The site on this target, an IPExxxVDY family protein from Flavobacteriaceae, poses a mixed chemical problem. Aromatic rings on a helical surface lie near both basic and acidic side chains, so a binder must cover nonpolar surface while accommodating charges of either sign.

Target: MQILEESYEEEFALVGIYTNLEDYALAYALNESLRLHLRKAETDLVFSSEVIYPYFEWKDEMYDREWSLLINSCITTHQSASGNLFPEEPSFSNHLLVPEYKEVNFLLKVEPEALDAELLLKIKSIPKVIAAYVIETTKLKSKHNLIF

Starting minibinder, 63 residues: QEAELRRRYRRRFSPEQLEFLEELRRYFTESEIEEYFDAGDPSFYALIERMYEEFLRARRERQ

The predicted pose of the binder on its target:
């Protein structure tokens, strides 16, 4: 009899961040505040030809951890084909990595889980970070978007 | 065009400048650097200036 053991293989912590900072500025601020070495990933996260997410990453070999800074939304533009004489109004689609938390524009992932209260306080103290909070991953229906 | 690339690439950056450009590429693609530099965005320049000051400070501490 074969026992199928498809348990949760790796746990990661996830912090949702809302800020007006650009991704590169947030990455720099996180490196400074948390002493990380985030670097723009050489390969984007590709879900389709239109849904592509640049991100920052760092594999901490000393502690066997991987950090990722992800952009929660990817906006694509669609133009309606029309033969009329008036300008077409473009339409937009917003593709979210974590649709359950559309209010955050960034996600900080650390794998395996290594989040504590001090780390969250440091994130909240970054200038121009408006909100930051832990996203509980056990109930997250979109969790598969964050495994790559 | 080729002439533009040669001018930028053949500007003969010092070893210090080349090291700093590598630090910039941690956060930006090459095309993003070109775009933001040409746009003259004050927020971009403010960050670059801060990064450069920290880069110089860190380099002196290593030496």
């Amino acid at each position: 009899m074969q026992i199928l053991e498809e348990s949760y293989e790796e746990e990661f912590a996830l912090v949702g961040i809302y800020t007006n900072l650009e991704d590169y500025a947030l990455a720099y601020a996180l490196n400074e505040s948390l002493r990380l070495h985030l670097r723009k990933a050489e390969t984007d996260l590709v879900f389709s030809s239109e849904v592509i997410y640049p991100y920052f990453e760092w594999k901490d070999e000393m502690y066997d951890r991987e950090w990722s800074l992800l952009i929660n939304s990817c906006i694509t533009t669609h133009q309606s084909a029309s033969g009329n004489l008036f300008p077409e109004e473009p339409s937009f689609s917003n593709h979210l990595l974590v649709p359950e938390y559309k209010e955050v524009n960034f996600l900080l992932k650390v794998e395996p889980e290594a989040l504590d209260a001090e780390l969250l306080l440091k994130i909240k103290s970054i200038p121009k970070v408006i909100a930051a909070y832990v996203i509980e991953t056990t109930k997250l229906k979109s969790k598969h978007n964050l495994i790559f | 065009q080729e002439a533009e690339l040669r001018r930028r690439y053949r500007r003969r950056f010092s070893p210090e400048q080349l090291e700093f450009l590598e630090e910039l590429r941690r956060y930006f693609t090459e095309s993003e650097i070109e775009e933001y530099f040409d746009a003259g965005d004050p927020s971009f320049y403010a960050l670059i200036e801060r990064m450069y000051e920290e880069f110089l400070r860190a380099r002196r501490e290593r030496q």

All structures and binding effects here come from computation rather than measurement. Each round mutates the template, the best binder so far, and is compared with it. Initially, the binder's second helix faces target Y28, F56 and the L38–K40 loop, its third reaches target K40 and Y24, and its fourth covers target Y24, A25 and Y28.

## Round 1

With R25K+Y27Q, predicted affinity falls. Both sit in the second helix, where R25 only grazes target R39, but Y27 packs against target A27, Y28 and F56 and hydrogen-bonds to N31. The variant cannot be placed confidently, and losing the ring is the likelier cause.

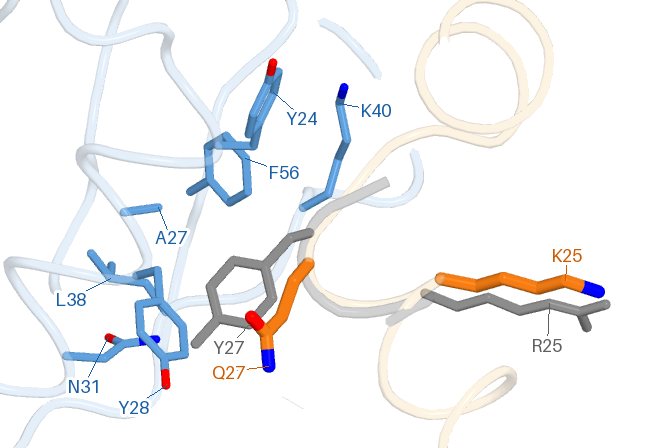
R25K+Y27Q overlaid on the template's pose near target Y28 and F56, with old side chains gray, new ones orange and target residues blue. These views use one predicted model apiece and draw its polar contacts as dashes; the text goes by what most predictions agree on, which may be fewer bonds.

## Round 2

Y27F+Y36K+L47F+M51L leaves predicted affinity about level, and the template stays. F27 keeps the tyrosine's packing but lacks the hydroxyl to bond with target N31. F47 and L51 preserve their predecessors' contacts, while K36 mostly withdraws from target Y24 and binder T29 stops packing on target K40. The N31 bond appears dispensable here.

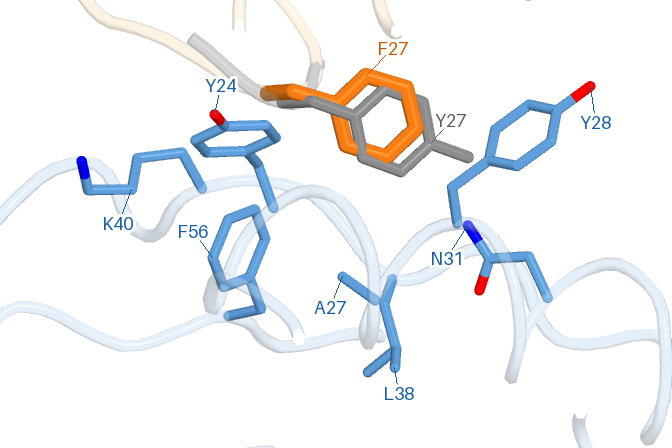
Y27F among target A27, Y28, N31 and F56.

## Round 3

R26I+L47F is predicted to bind far more tightly and becomes the template. R26 puts a positive charge beside target R39. Isoleucine removes it, keeping the R39 packing and the backbone hydrogen bond to target K40, though not the L38 contact. F47 covers target Y24, A25 and Y28 as leucine does. Relieved repulsion plausibly helps, despite binder R50 losing its salt bridge to target E32, but neither mutation is tested alone.

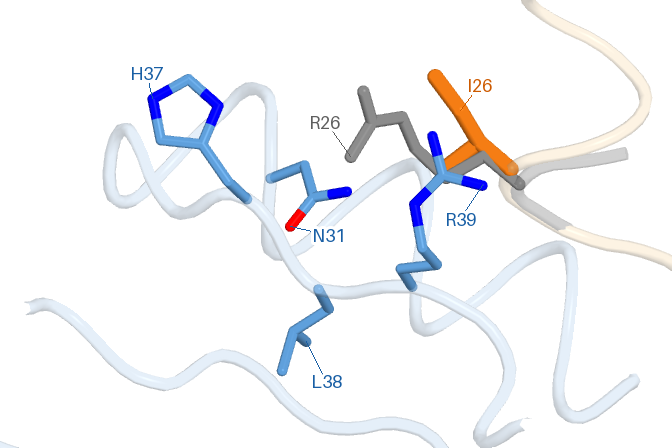
R26I beside target L38 and R39.

## Round 4

Predicted affinity drops sharply with I26Y+E32Y+S43L+M51L, and no reliable pose emerges. Replacing binder E32, in the third helix, removes the charge that pairs with target K40. Larger side chains may also crowd target R39 at position 26, and target E22 and Y24 at position 43.

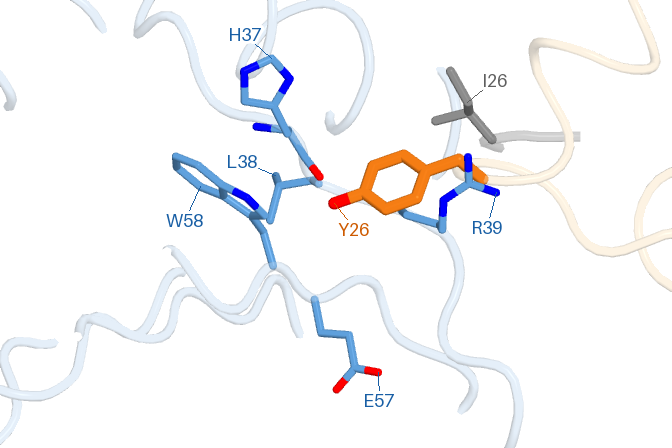
I26Y overlaid on the template's pose near target L38 and R39.

## Round 5

E32N+F44L is much less likely to bind, by the model, which cannot settle its position. Neutral asparagine cannot form a salt bridge with target K40. Binder F44, in the fourth helix, hydrogen-bonds to target Y24 through its backbone, so that contact does not explain any cost of leucine.

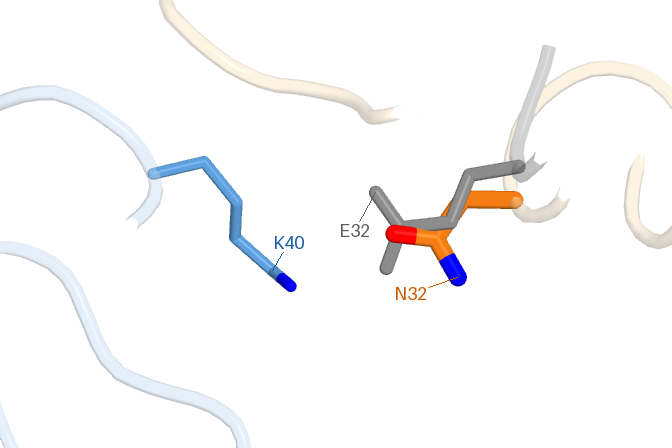
E32N beside target K40.

## Round 6

For I26L+F28N+E32M+F44Y, predicted affinity is far lower, with an uncertain pose. Methionine again removes the charge facing target K40, and polar asparagine replaces the binder loop ring resting on target Y24. The four effects cannot be separated.

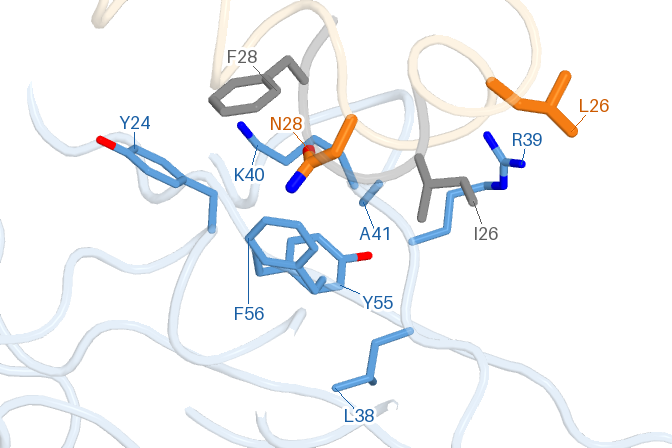
I26L+F28N overlaid on the template's pose near target Y24, R39 and K40.

## Round 7

F44L+F47Y is predicted to weaken binding greatly. Tyrosine adds a hydroxyl where F47 meets target Y24, A25 and Y28, and burying it without a partner could be costly. However, the pose is unresolved, and F44L also appears in round 5's loss.

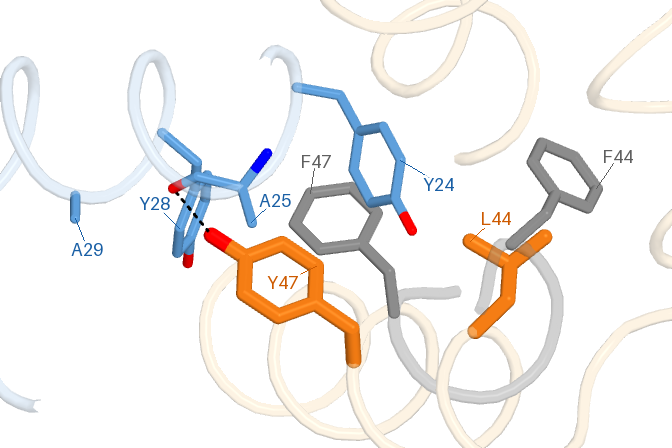
F44L+F47Y near target Y24, A25 and Y28.

## Round 8

With I26K+Y27E+F28Y+E54D, predicted affinity falls steeply and placement is unreliable. Lysine restores a positive charge near target R39, while glutamate substitutes a carboxylate for the ring against target Y28 and F56. Either could outweigh the subtler mutations at 28 and 54.

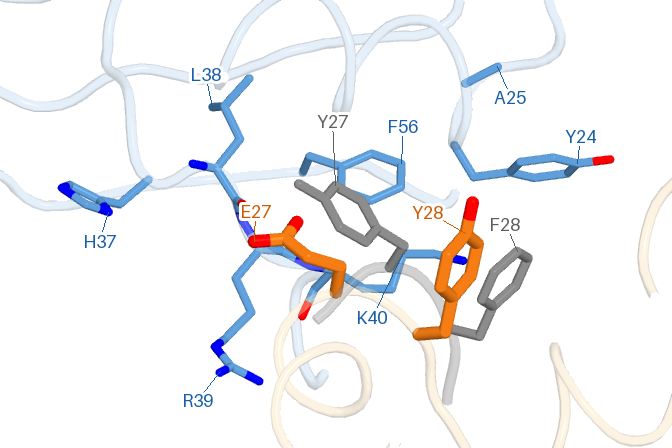
Y27E+F28Y overlaid on the template's pose near target Y24 and F56.

## Round 9

E32D+F47E is predicted to bind far more weakly, without a dependable pose. Aspartate keeps its charge but has less reach toward target K40. Glutamate at 47 probably pays to shed water against the largely nonpolar patch at target Y24, A25 and Y28.

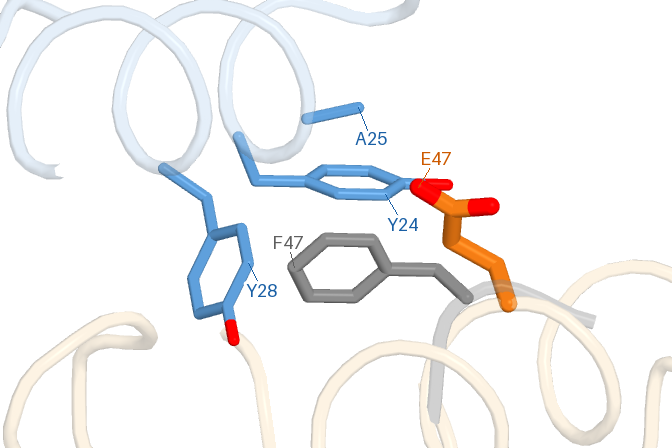
F47E overlaid on the template's pose at target Y24, A25 and Y28.

## Round 10

T29L+E32Y+F47E+E54A lowers predicted affinity greatly, leaving the binder's position unclear. Alanine removes a like charge near target E32, and T29 has only marginal contact with target K40 to lose. Any benefit is presumably swamped by removing both K40's salt-bridge partner and the ring at 47.

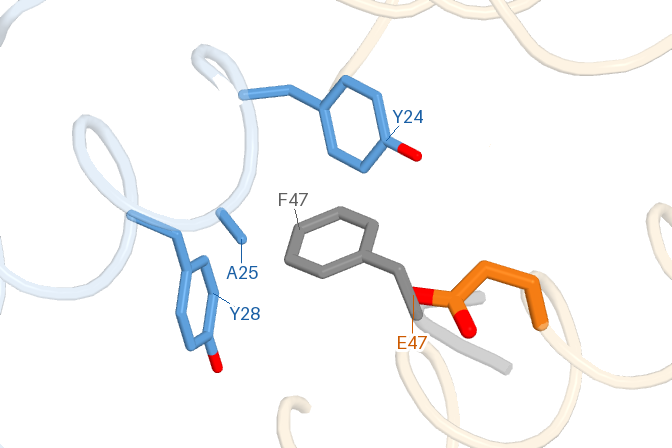
F47E overlaid on the template's pose beside target Y24 and Y28.

## Round 11

By the model, I26Q+Y27N+F28Y+E32Q is far less likely to bind. No clear complex forms. Amides replace the side chain packed on target R39, the ring against target Y28 and F56, and the acid facing target K40, probably supplying neither enough nonpolar surface nor the charge.

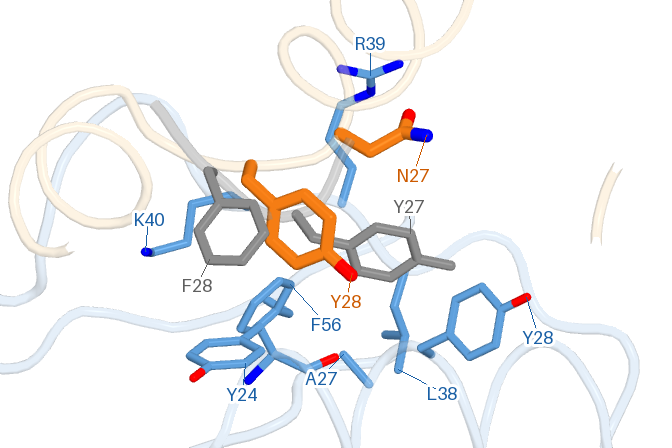
Y27N+F28Y overlaid on the template's pose near target Y24, Y28 and F56.

## Round 12

Predicted affinity is much lower for I26D+Y27I+F28W+M51V, whose pose is uncertain. Aspartate could in principle attract target R39, but it comes with a bulkier ring by target Y24 and smaller, branched side chains at 27 and 51, which may cover target Y28 poorly.

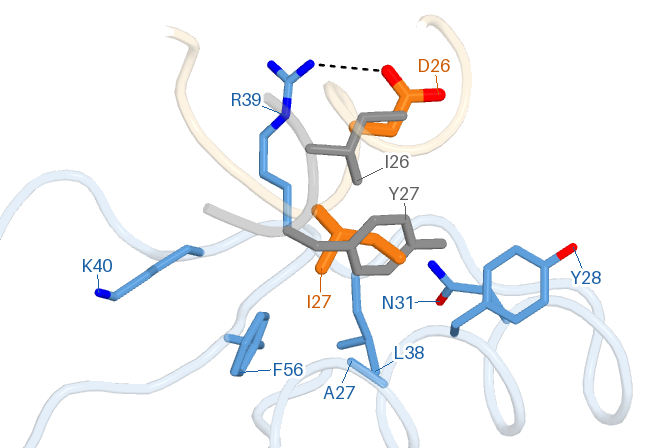
I26D+Y27I near target Y28, R39 and F56.

## Round 13

With Q1S+Y36K+S43A+E54D, predicted affinity rises, and this variant becomes the template. The shorter D54, in the fourth helix, gains a hydrogen bond to target Y28 while remaining near the like charge of target E32. Binder R50 now packs on that tyrosine and regains its salt bridge to target E32. Position 1 makes no steady contact, and 36 and 43 remain peripheral, so the contacts around target Y28 are the likeliest explanation, though no mutation is isolated.

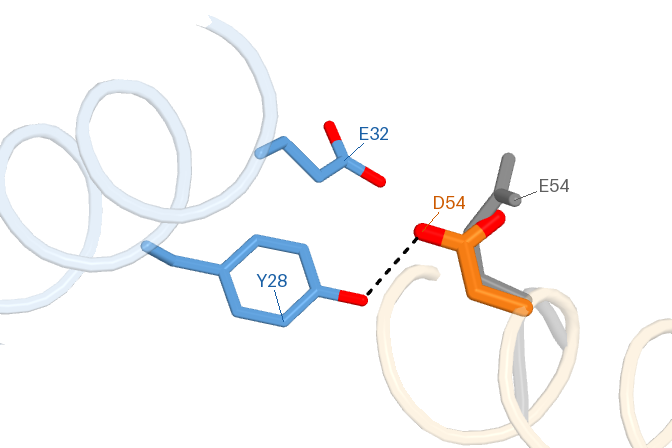
E54D beside target Y28 and E32.

## Round 14

I26L+F28A makes little difference to predicted affinity and is not carried forward. Leucine retains isoleucine's packing on target R39 and backbone bond to K40. Alanine gives up target Y24 and merely brushes K40, but binder F44 now packs on Y24, perhaps compensating.

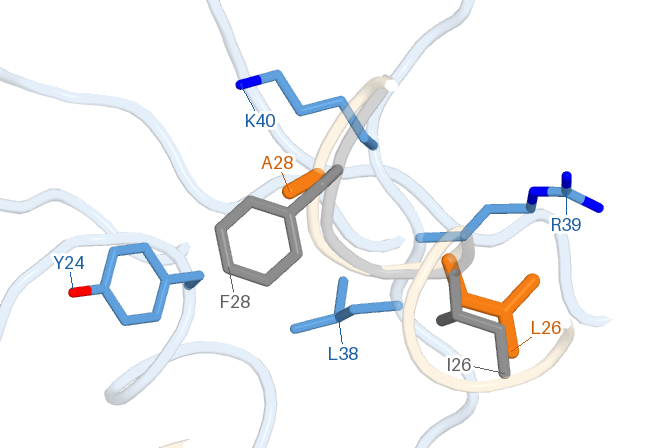
I26L+F28A near target Y24, R39 and K40.

## Round 15

Y27W+F44Y is predicted to weaken binding substantially, and its pose is unreliable. Both positions stay aromatic, but tryptophan may be too large for the space by target A27, Y28 and F56. A cost from the new hydroxyl at 44 remains possible.

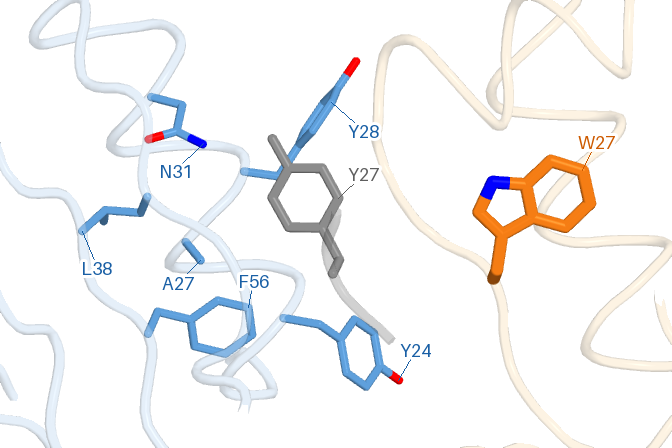
Y27W overlaid on the template's pose at target A27, Y28 and F56.

## Round 16

For Y27V+F44L, predicted affinity plunges, with no trustworthy placement. Valine is nonpolar but probably too short to span target A27, Y28 and F56. F44L again accompanies a large loss, so it may contribute.

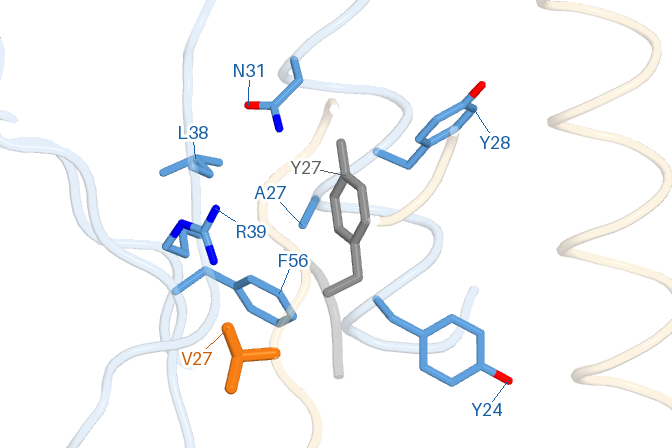
Y27V overlaid on the template's pose near target Y28 and F56.

## Round 17

Y27Q+M51I is predicted to bind much more weakly. Both original side chains pack on target Y28, and a flexible amide and a branched isoleucine may cover it less well. The pose is uncertain, but the result echoes Y27Q in round 1.

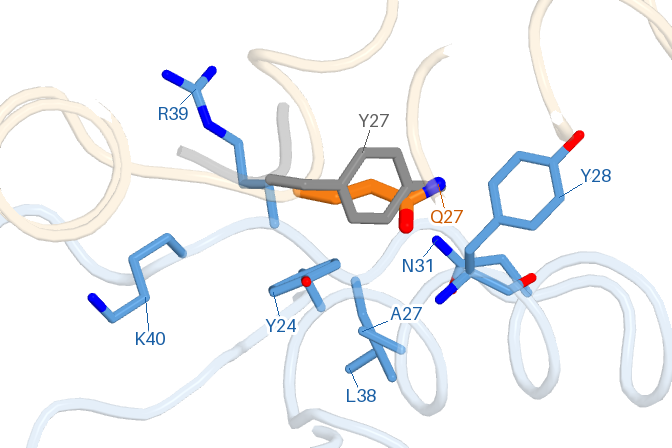
Y27Q near target A27, Y28 and N31.

## Round 18

With I26Q+Y27M+K36N+F44G, binding is far less likely, by the model, and the complex is ill-defined. Methionine lacks tyrosine's flat face, glutamine adds polarity against target R39, and glycine may loosen the fourth helix. K36 has little contact to lose.

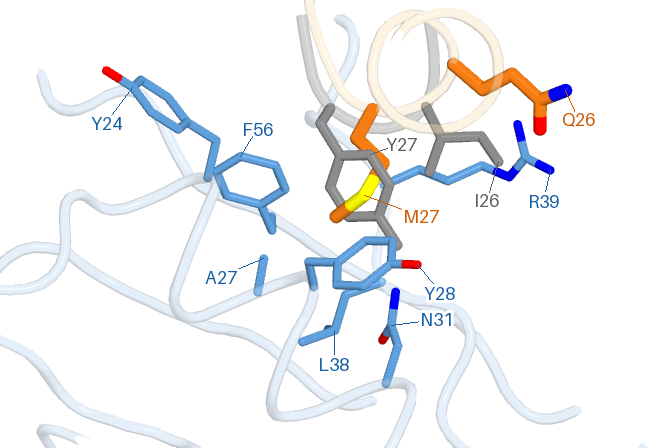
I26Q+Y27M overlaid on the template's pose near target Y28, R39 and F56.

## Round 19

Y27G+A43L+F44M+F47W sends predicted affinity far lower, again without a credible pose. Glycine removes the whole side chain facing target A27, Y28 and F56, while leucine and tryptophan may crowd target Y24. The role of M44 is unclear.

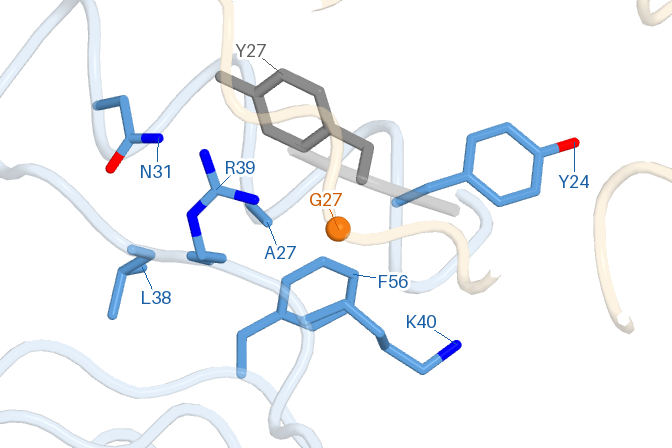
Y27G overlaid on the template's pose near target A27, N31 and F56.

## What this target wants

The best design is the round 13 template, Q1S+R26I+Y36K+S43A+L47F+E54D relative to the start. Its interface is confidently modelled, and its predicted affinity is far higher than the starting binder's.

Final sequence: SEAELRRRYRRRFSPEQLEFLEELRIYFTESEIEEKFDAGDPAFYAFIERMYEDFLRARRERQ

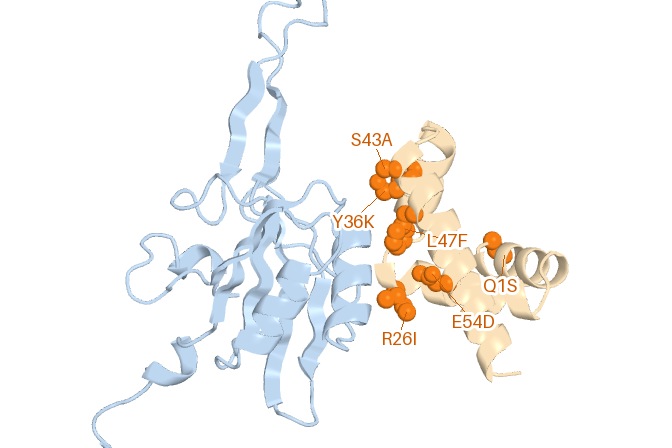
The final complex, with the target pale blue, the binder pale orange and side chains that differ from the start as orange spheres.

The predictions favor nonpolar cover for the target's aromatic patch: tyrosine or phenylalanine at binder 27, phenylalanine at 47, and methionine, or perhaps leucine, at 51. Beside target R39, they favor isoleucine or leucine at 26, whose backbone bonds to target K40. Polar contacts complete the interface, with binder E32 pairing with target K40, binder R50 with target E32, and binder D54 with target Y28. Binder F44 is worth keeping and may cover target Y24 when position 28 is small.

The predictions disfavor positive charge at 26, a non-aromatic or oversized side chain at 27, charge at 47, and replacement of binder E32 or F44. Because every round combines mutations, each of these preferences remains an inference.